The target is the molybdopterin synthase sulfur carrier subunit from Verrucomicrobiae.

Target sequence: MTVRVLFFSLLQDVTGETEIEVNLQSDVADLGNLLEQVFQRFPDLREWESKLLLSVDCEYADRETPLSDGCEIALMPPVQGG

Starting nanobody, numbered sequentially along the chain: QVQLVESGGGLVQPGGSLRLSCAASGFTFRLLLINWYRQVPGQGLEWVTSIIGDGAPRYADSVKGRFTVSRDNPKSTVSLQMNSLKPEDTGVYYCMAYVLARPPSEHWGQGTQVTVSS

The predicted pose of the binder on its target:
Amino acid sequence: MTVRVLFFSLLQDVTGETEIEVNLQSDVADLGNLLEQVFQRFPDLREWESKLLLSVDCEYADRETPLSDGCEIALMPPVQGG
Amino acid sequence: QVQLVESGGGLVQPGGSLRLSCAASGFTFRLLLINWYRQVPGQGLEWVTSIIGDGAPRYADSVKGRFTVSRDNPKSTVSLQMNSLKPEDTGVYYCMAYVLARPPSEHWGQGTQVTVSS
């Protein structure tokens, strides 16, 4: 399956991307597996893991949330320093 | 253009309550991921709470148990019920939306003043 990952706010600066496409194996289809691939590609995001807000198709998600082909995952920083 | 308008701020005594409202327009409401932030005097901008879809809200530790955020999709509004207010809660409260568009963006309201003073 293919999914899209959107980066918001300062996460765009950390990754250098506004969005990416990720190909997942059909038997590995939860948000936790996706996040590991994202963190391998963008290691600097890993320090944000416990602080990120995560959504799948505009609904709150967590690491156990199943993914489907063509869904959109949003990574958002809920905590910011001023 | 996405517009966010906060309302409901005011002056209240310690221990009092206020209910803030954030009215959203100019985009599909369910594609707006709504947050509340506050600017406390002498401090930086502080995250207060977030509400995404129909899921359980998240709260900063400083407000857990005292503040409750809720979402009214038919009215395109998010409300923040603030109970047991303390002087430390004084500040300008901002509604902010992450917009699930291409490219992704964020929009801020103009803020509403909350003053907690004896």

None of these binders has been made or tested, and all structures and binding effects are computed predictions.

Carrying Leu31Arg and Arg58Lys, the modelled complex appears far more stable than with the starting nanobody. In CDR1, Leu31 rests against the target's Cys58, whereas Arg31 forms a salt bridge with its Glu72. In CDR2, Lys58 gives up the arginine's hydrogen bond to the target's Tyr60 but still lies against that ring and also reaches Leu53. The salt bridge is a plausible source of the gain, though neither change is tried alone. Both are kept, and this mutant becomes the reference.

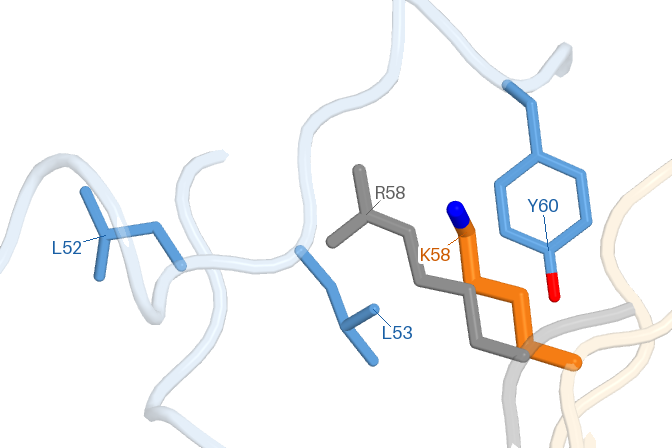
Arg58Lys beside the target's Leu52, Leu53 and Tyr60, with the old side chain gray, the new one orange and target residues blue. In every panel, a dashed line is a polar contact in that particular model; the text follows the consensus of the predictions, so the two can differ.

Tyr98Val is likely a major setback for predicted binding. Tyr98, in CDR3, covers the target's Phe8, Met76 and Pro77, and with valine the nanobody can no longer be placed reliably. A short, branched side chain probably cannot span this hydrophobic patch. Tyrosine stays.

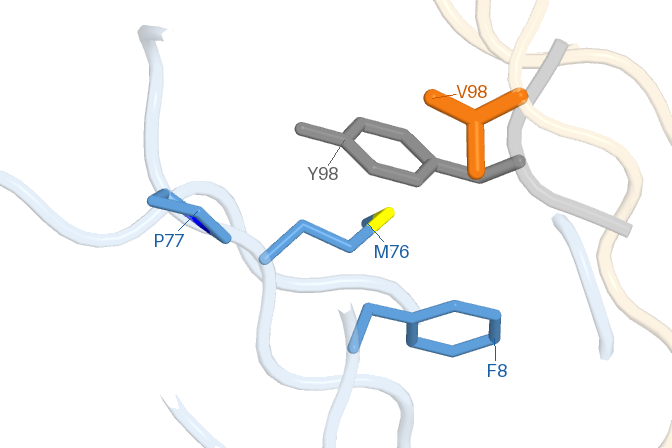
Tyr98Val with the target's Phe8, Met76 and Pro77.

The Ile52Leu mutant is predicted to bind about as well as the reference. Ile52, in CDR2, touches the target's Glu59, Tyr60 and Met76, and leucine keeps the first two while trading Met76 for Cys58. Similar size and hydrophobicity seem to make the two interchangeable. The reference is unchanged.

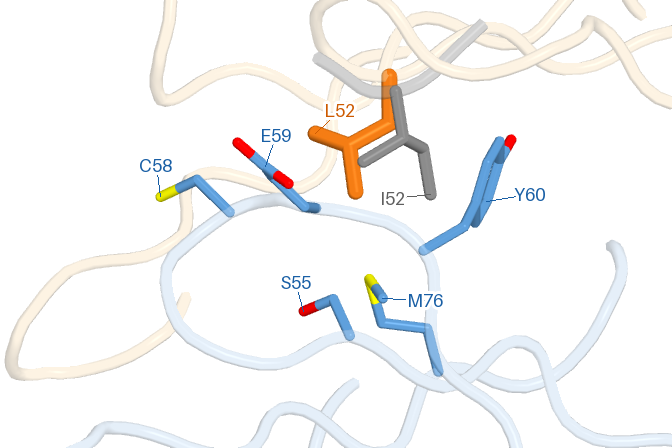
Ile52Leu among the target's Cys58, Glu59, Tyr60 and Met76.

With Ile52Val and Pro57Lys, the computed complex appears less stable than the reference. Of isoleucine's three partners on the target, valine retains only Tyr60, and the binder's Ser50 and Asp54 lose their backbone hydrogen bonds to Tyr60 and Glu59. Position 57 only grazes Tyr60 with either residue. Valine may underfill its site, or removing proline may loosen the loop. Neither change is kept.

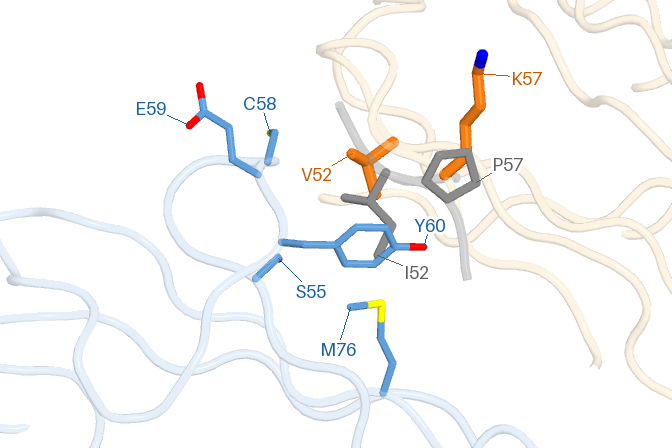
Ile52Val and Pro57Lys, with the target's Glu59, Tyr60 and Met76.

Leu100Asn is likely a step back in the prediction. Leu100, in CDR3, sits against the target's Phe8 and Cys58, while asparagine touches only Leu6, and the binder's Tyr98 slips off the target's Pro77. A polar amide is presumably a poor match for this nonpolar surface, and leucine is retained.

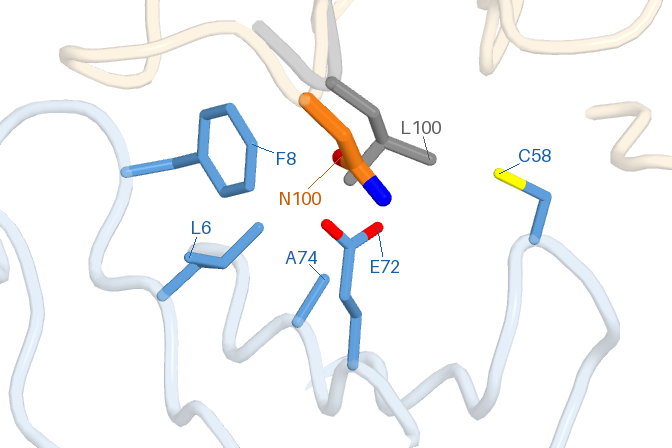
Leu100Asn near the target's Leu6, Phe8 and Cys58.

The Ser50Asp mutant probably binds better, according to the model. This CDR2 position keeps its backbone hydrogen bond to the target's Tyr60, and aspartate, a good acceptor, adds a second bond to the same residue. The binder's Tyr37 and Tyr98 also gain hydrogen bonds to the target backbone at Val79 and Pro77, although its Trp47 leaves Val79. The added polar anchoring may explain the gain, and this mutant becomes the reference.

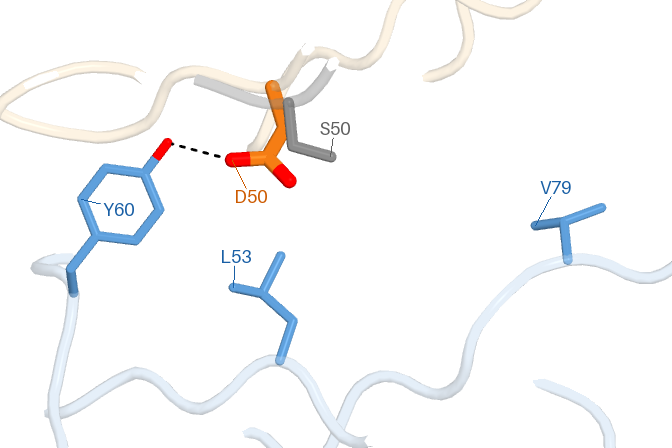
Ser50Asp with the target's Leu53, Tyr60 and Val79.

Carrying Asp50Ser and Lys58Tyr, the modelled complex appears less stable than the reference. Tyr58 keeps lysine's contacts with the target's Leu53 and Tyr60 and adds a hydrogen bond to Tyr60. Ser50, however, makes neither of aspartate's bonds, and those from the binder's Tyr37 and Tyr98 disappear too. Whatever tyrosine contributes, it does not seem to make up for losing Asp50. Both changes are dropped.

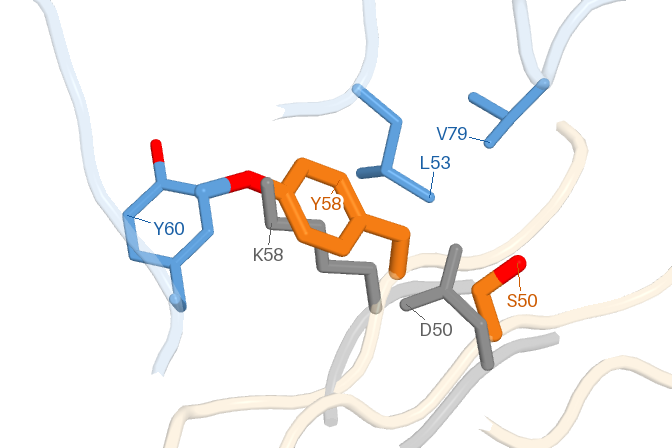
Lys58Tyr and Asp50Ser around the target's Leu53, Tyr60 and Val79.

Lys58Phe with Tyr98Met is likely a large loss in predicted binding. No dependable binding mode emerges, so the new contacts are unknown. Methionine has neither the ring that Tyr98 lays on the target's Phe8 and Met76 nor a hydroxyl to bond with the Pro77 backbone. That fits the valine result, but Phe58 may share the blame. The reference stands.

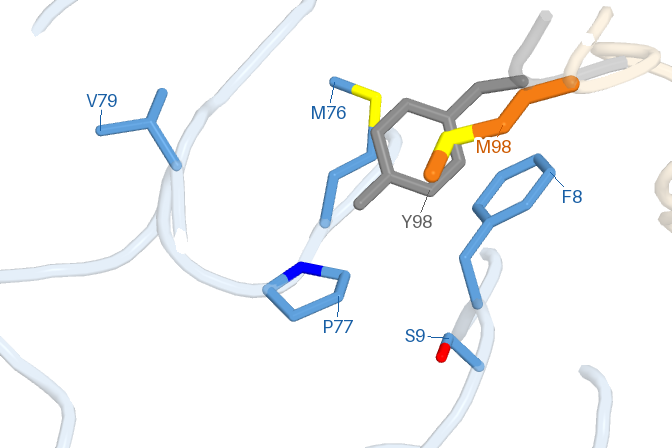
Tyr98Met with the target's Phe8, Met76 and Pro77.

The Ile51Leu mutant is expected to bind about equally to the reference. This CDR2 residue meets the target's Tyr60 through a backbone hydrogen bond, which leucine preserves. The binder's Ile52 gains a similar bond and its Tyr37 loses the one to the target's Val79, shifts that may cancel. The change is not carried forward.

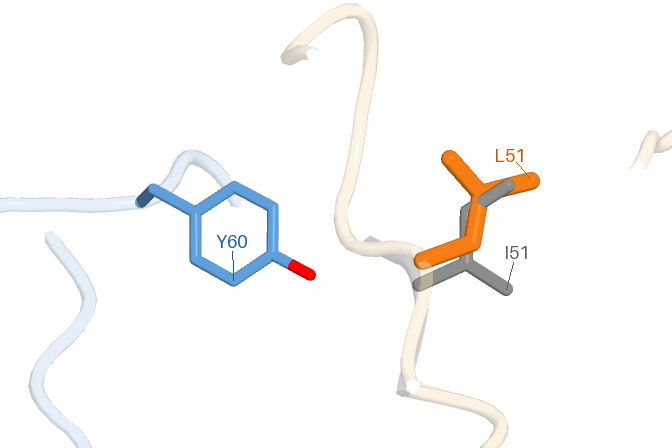
Ile51Leu beside the target's Tyr60.

With Asp54Glu, the computed complex appears more stable than the reference. Asp54, in CDR2, makes a backbone hydrogen bond to the target's Glu59 but holds its negative charge close to that residue's own. Glutamate keeps the bond, and its extra methylene apparently lets the like charges separate. The binder's Arg30 and Ile52 also gain hydrogen bonds, to the target's Asp57 and Tyr60 respectively, while its Leu100 loses some packing. This mutant becomes the reference.

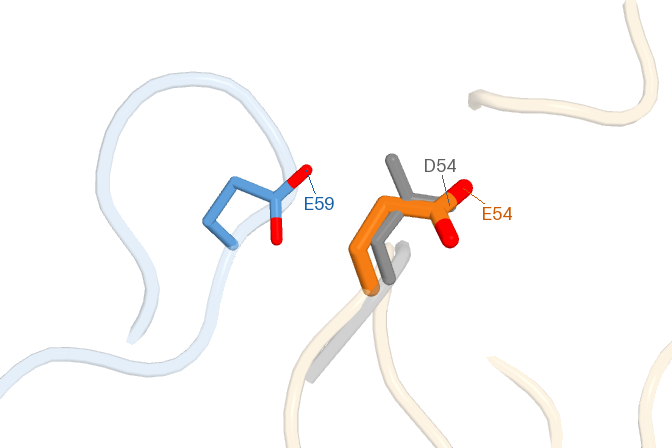
Asp54Glu next to the target's Glu59.

Leu33Tyr with Pro104Leu is likely a severe setback, and no reliable complex is predicted. In the reference, Leu33 of CDR1 fits against the target's Cys58 and Met76. Pro104 of CDR3 nestles on its Leu6, Phe8 and Thr18, with a backbone hydrogen bond to Gln12. Tyrosine could crowd the first site, or losing proline could reshape CDR3, and this mutant cannot distinguish the two. Neither change is adopted.

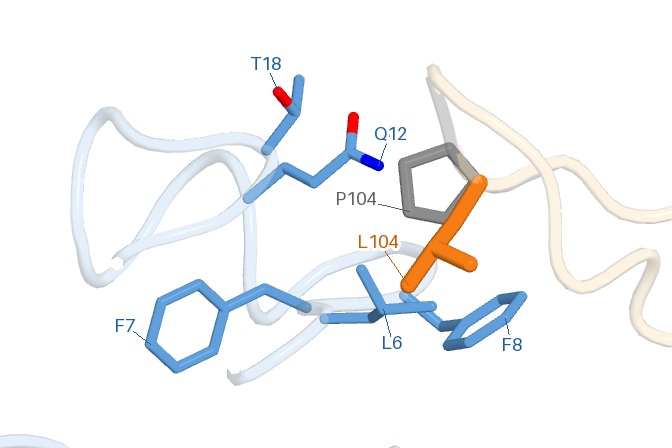
Pro104Leu, laid onto the earlier design's pose, with the target's Leu6, Phe8, Gln12 and Thr18.

The Leu100Tyr mutant probably binds about as well as the reference, by prediction. Leucine here touches the target's Leu6 and Phe8, while tyrosine spreads over Phe8, Cys58, Ala74 and Met76 and hydrogen-bonds to Ser55. The broader footprint brings no net benefit, perhaps because other contacts go, including the bond from the binder's Arg30 to the target's Asp57. Leucine stays.

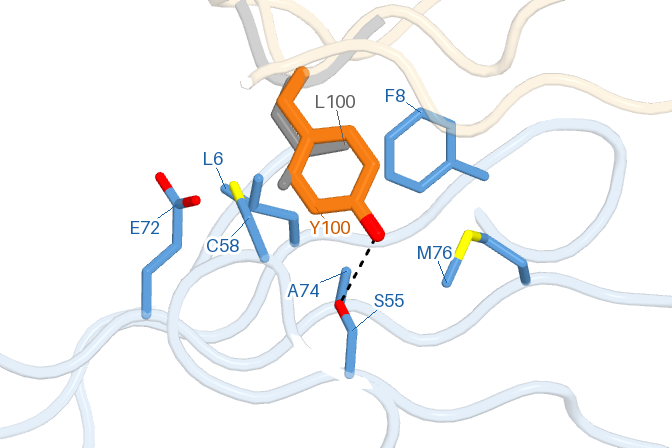
Leu100Tyr among the target's Phe8, Ser55, Cys58, Ala74 and Met76.

Carrying Gly53Ser, the modelled complex appears far less stable than the reference. Either residue at this CDR2 position only brushes the target's Cys58 and Glu59, but with serine the binder's Arg30 and Glu54 lose their hydrogen bonds to Asp57 and Glu59. The loop may need a backbone shape or close approach that only glycine allows. The change is discarded.

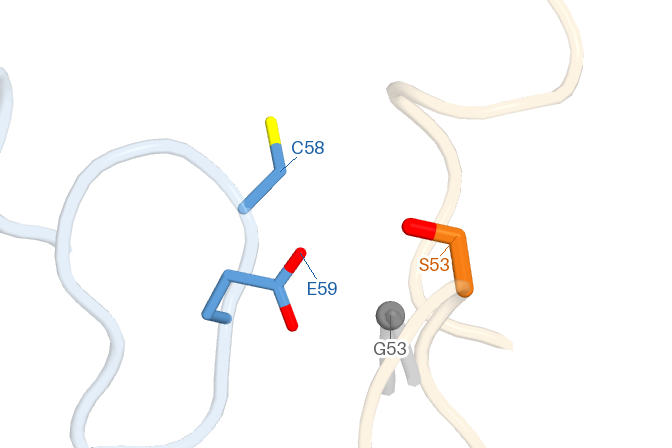
Gly53Ser near the target's Cys58 and Glu59.

Ile52Tyr with Ser105Trp is likely a heavy loss in predicted binding, and the nanobody finds no convincing position on the target. Ile52 fits among the target's Leu53, Glu59 and Tyr60, while Ser105, in CDR3, hardly reaches Phe8. Either large aromatic could obstruct the fit, so the effect cannot be assigned to one. The reference is kept.

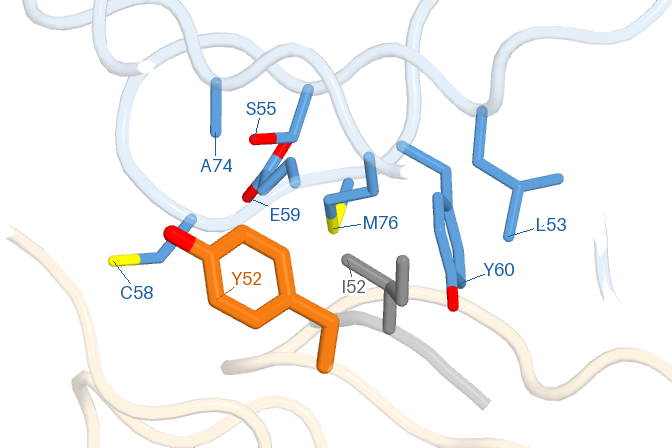
Ile52Tyr with the target's Leu53, Glu59, Tyr60 and Met76.

The Ile52Thr mutant is predicted to bind far worse. Threonine gains a hydrogen bond to the target's Glu59 but loses the contact with Leu53 and the backbone bond to Tyr60. The binder's Asp50 also loses both its bonds to Tyr60. As the leucine and valine mutants hint, hydrophobic bulk here seems to support the surrounding bonds. Isoleucine remains.

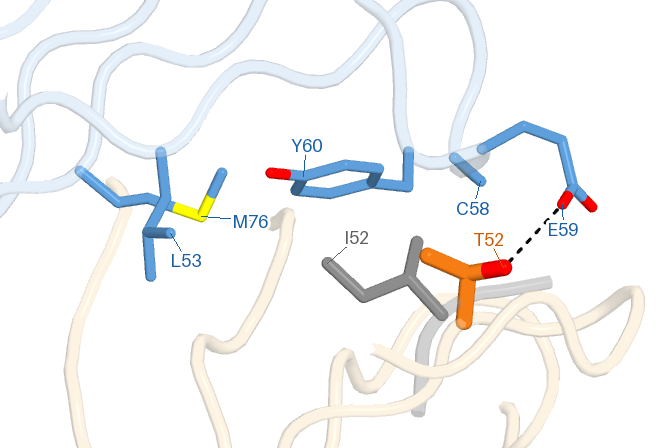
Ile52Thr beside the target's Leu53, Glu59 and Tyr60.

With Ile51Arg, the computed complex appears much less stable than the reference. Arginine makes no lasting contact with the target, and the backbone hydrogen bonds from binder positions 51 and 52 to the target's Tyr60 both vanish. Since leucine is tolerated, a hydrophobic side chain probably helps hold this stretch of CDR2 in shape. The change is not kept.

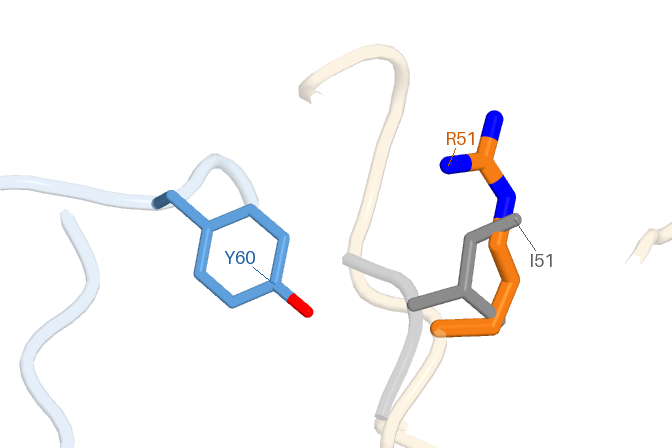
Ile51Arg with the target's Tyr60.

Ala56Leu is likely a setback in the prediction. Both residues at this CDR2 position only skim the target's Tyr60. Nearby packing shifts and the binder's Arg30 loses its bond to the target's Asp57, but the contacts offer no clear explanation. Alanine stays.

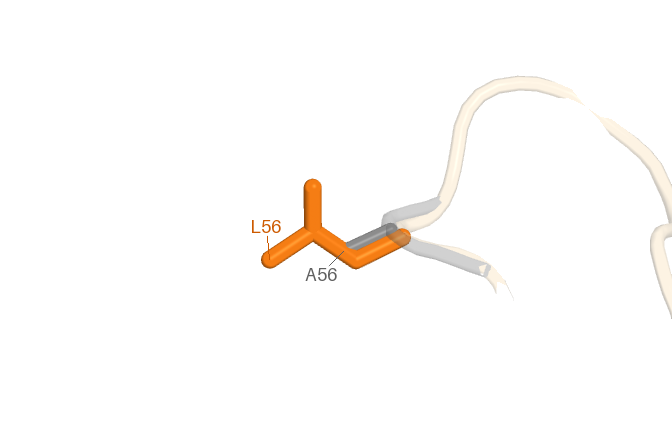
Ala56Leu, with no target residue close enough to be drawn.

The best design overall carries Leu31Arg, Ser50Asp, Asp54Glu and Arg58Lys. Its interface is modelled with confidence, and it is predicted to bind far better than the starting nanobody.

Final sequence: QVQLVESGGGLVQPGGSLRLSCAASGFTFRRLLINWYRQVPGQGLEWVTDIIGEGAPKYADSVKGRFTVSRDNPKSTVSLQMNSLKPEDTGVYYCMAYVLARPPSEHWGQGTQVTVSS

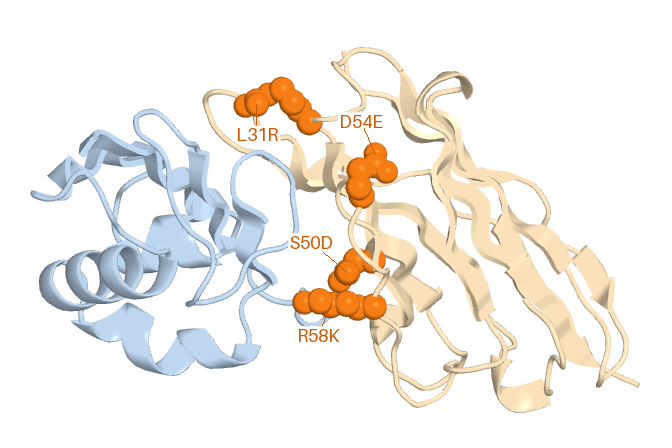
The whole final complex, with the target pale blue, the binder pale orange and the side chains that differ from the start as orange spheres.

The predictions favor a binder that holds two regions of this target. At the target's Glu59 and Tyr60, they favor a hydrogen-bonded CDR2 with Asp50, isoleucine or leucine at 51 and 52, glycine at 53, glutamate over aspartate at 54, and alanine over leucine at 56. On the target's hydrophobic patch around Leu6, Phe8 and Met76, they favor Tyr98 and either leucine or tyrosine at 100, with the binder's Leu33 and Pro104 best left in place. Arg31, which pairs with the target's Glu72, is favored together with Lys58 against its Tyr60.

The predictions argue against small or polar replacements at binder positions 52, 98 and 100, arginine at 51, even a serine at 53, and a negative charge held close to the target's Glu59. An added hydrogen bond or a wider footprint does not appear to help when it costs the bonds already holding the loops.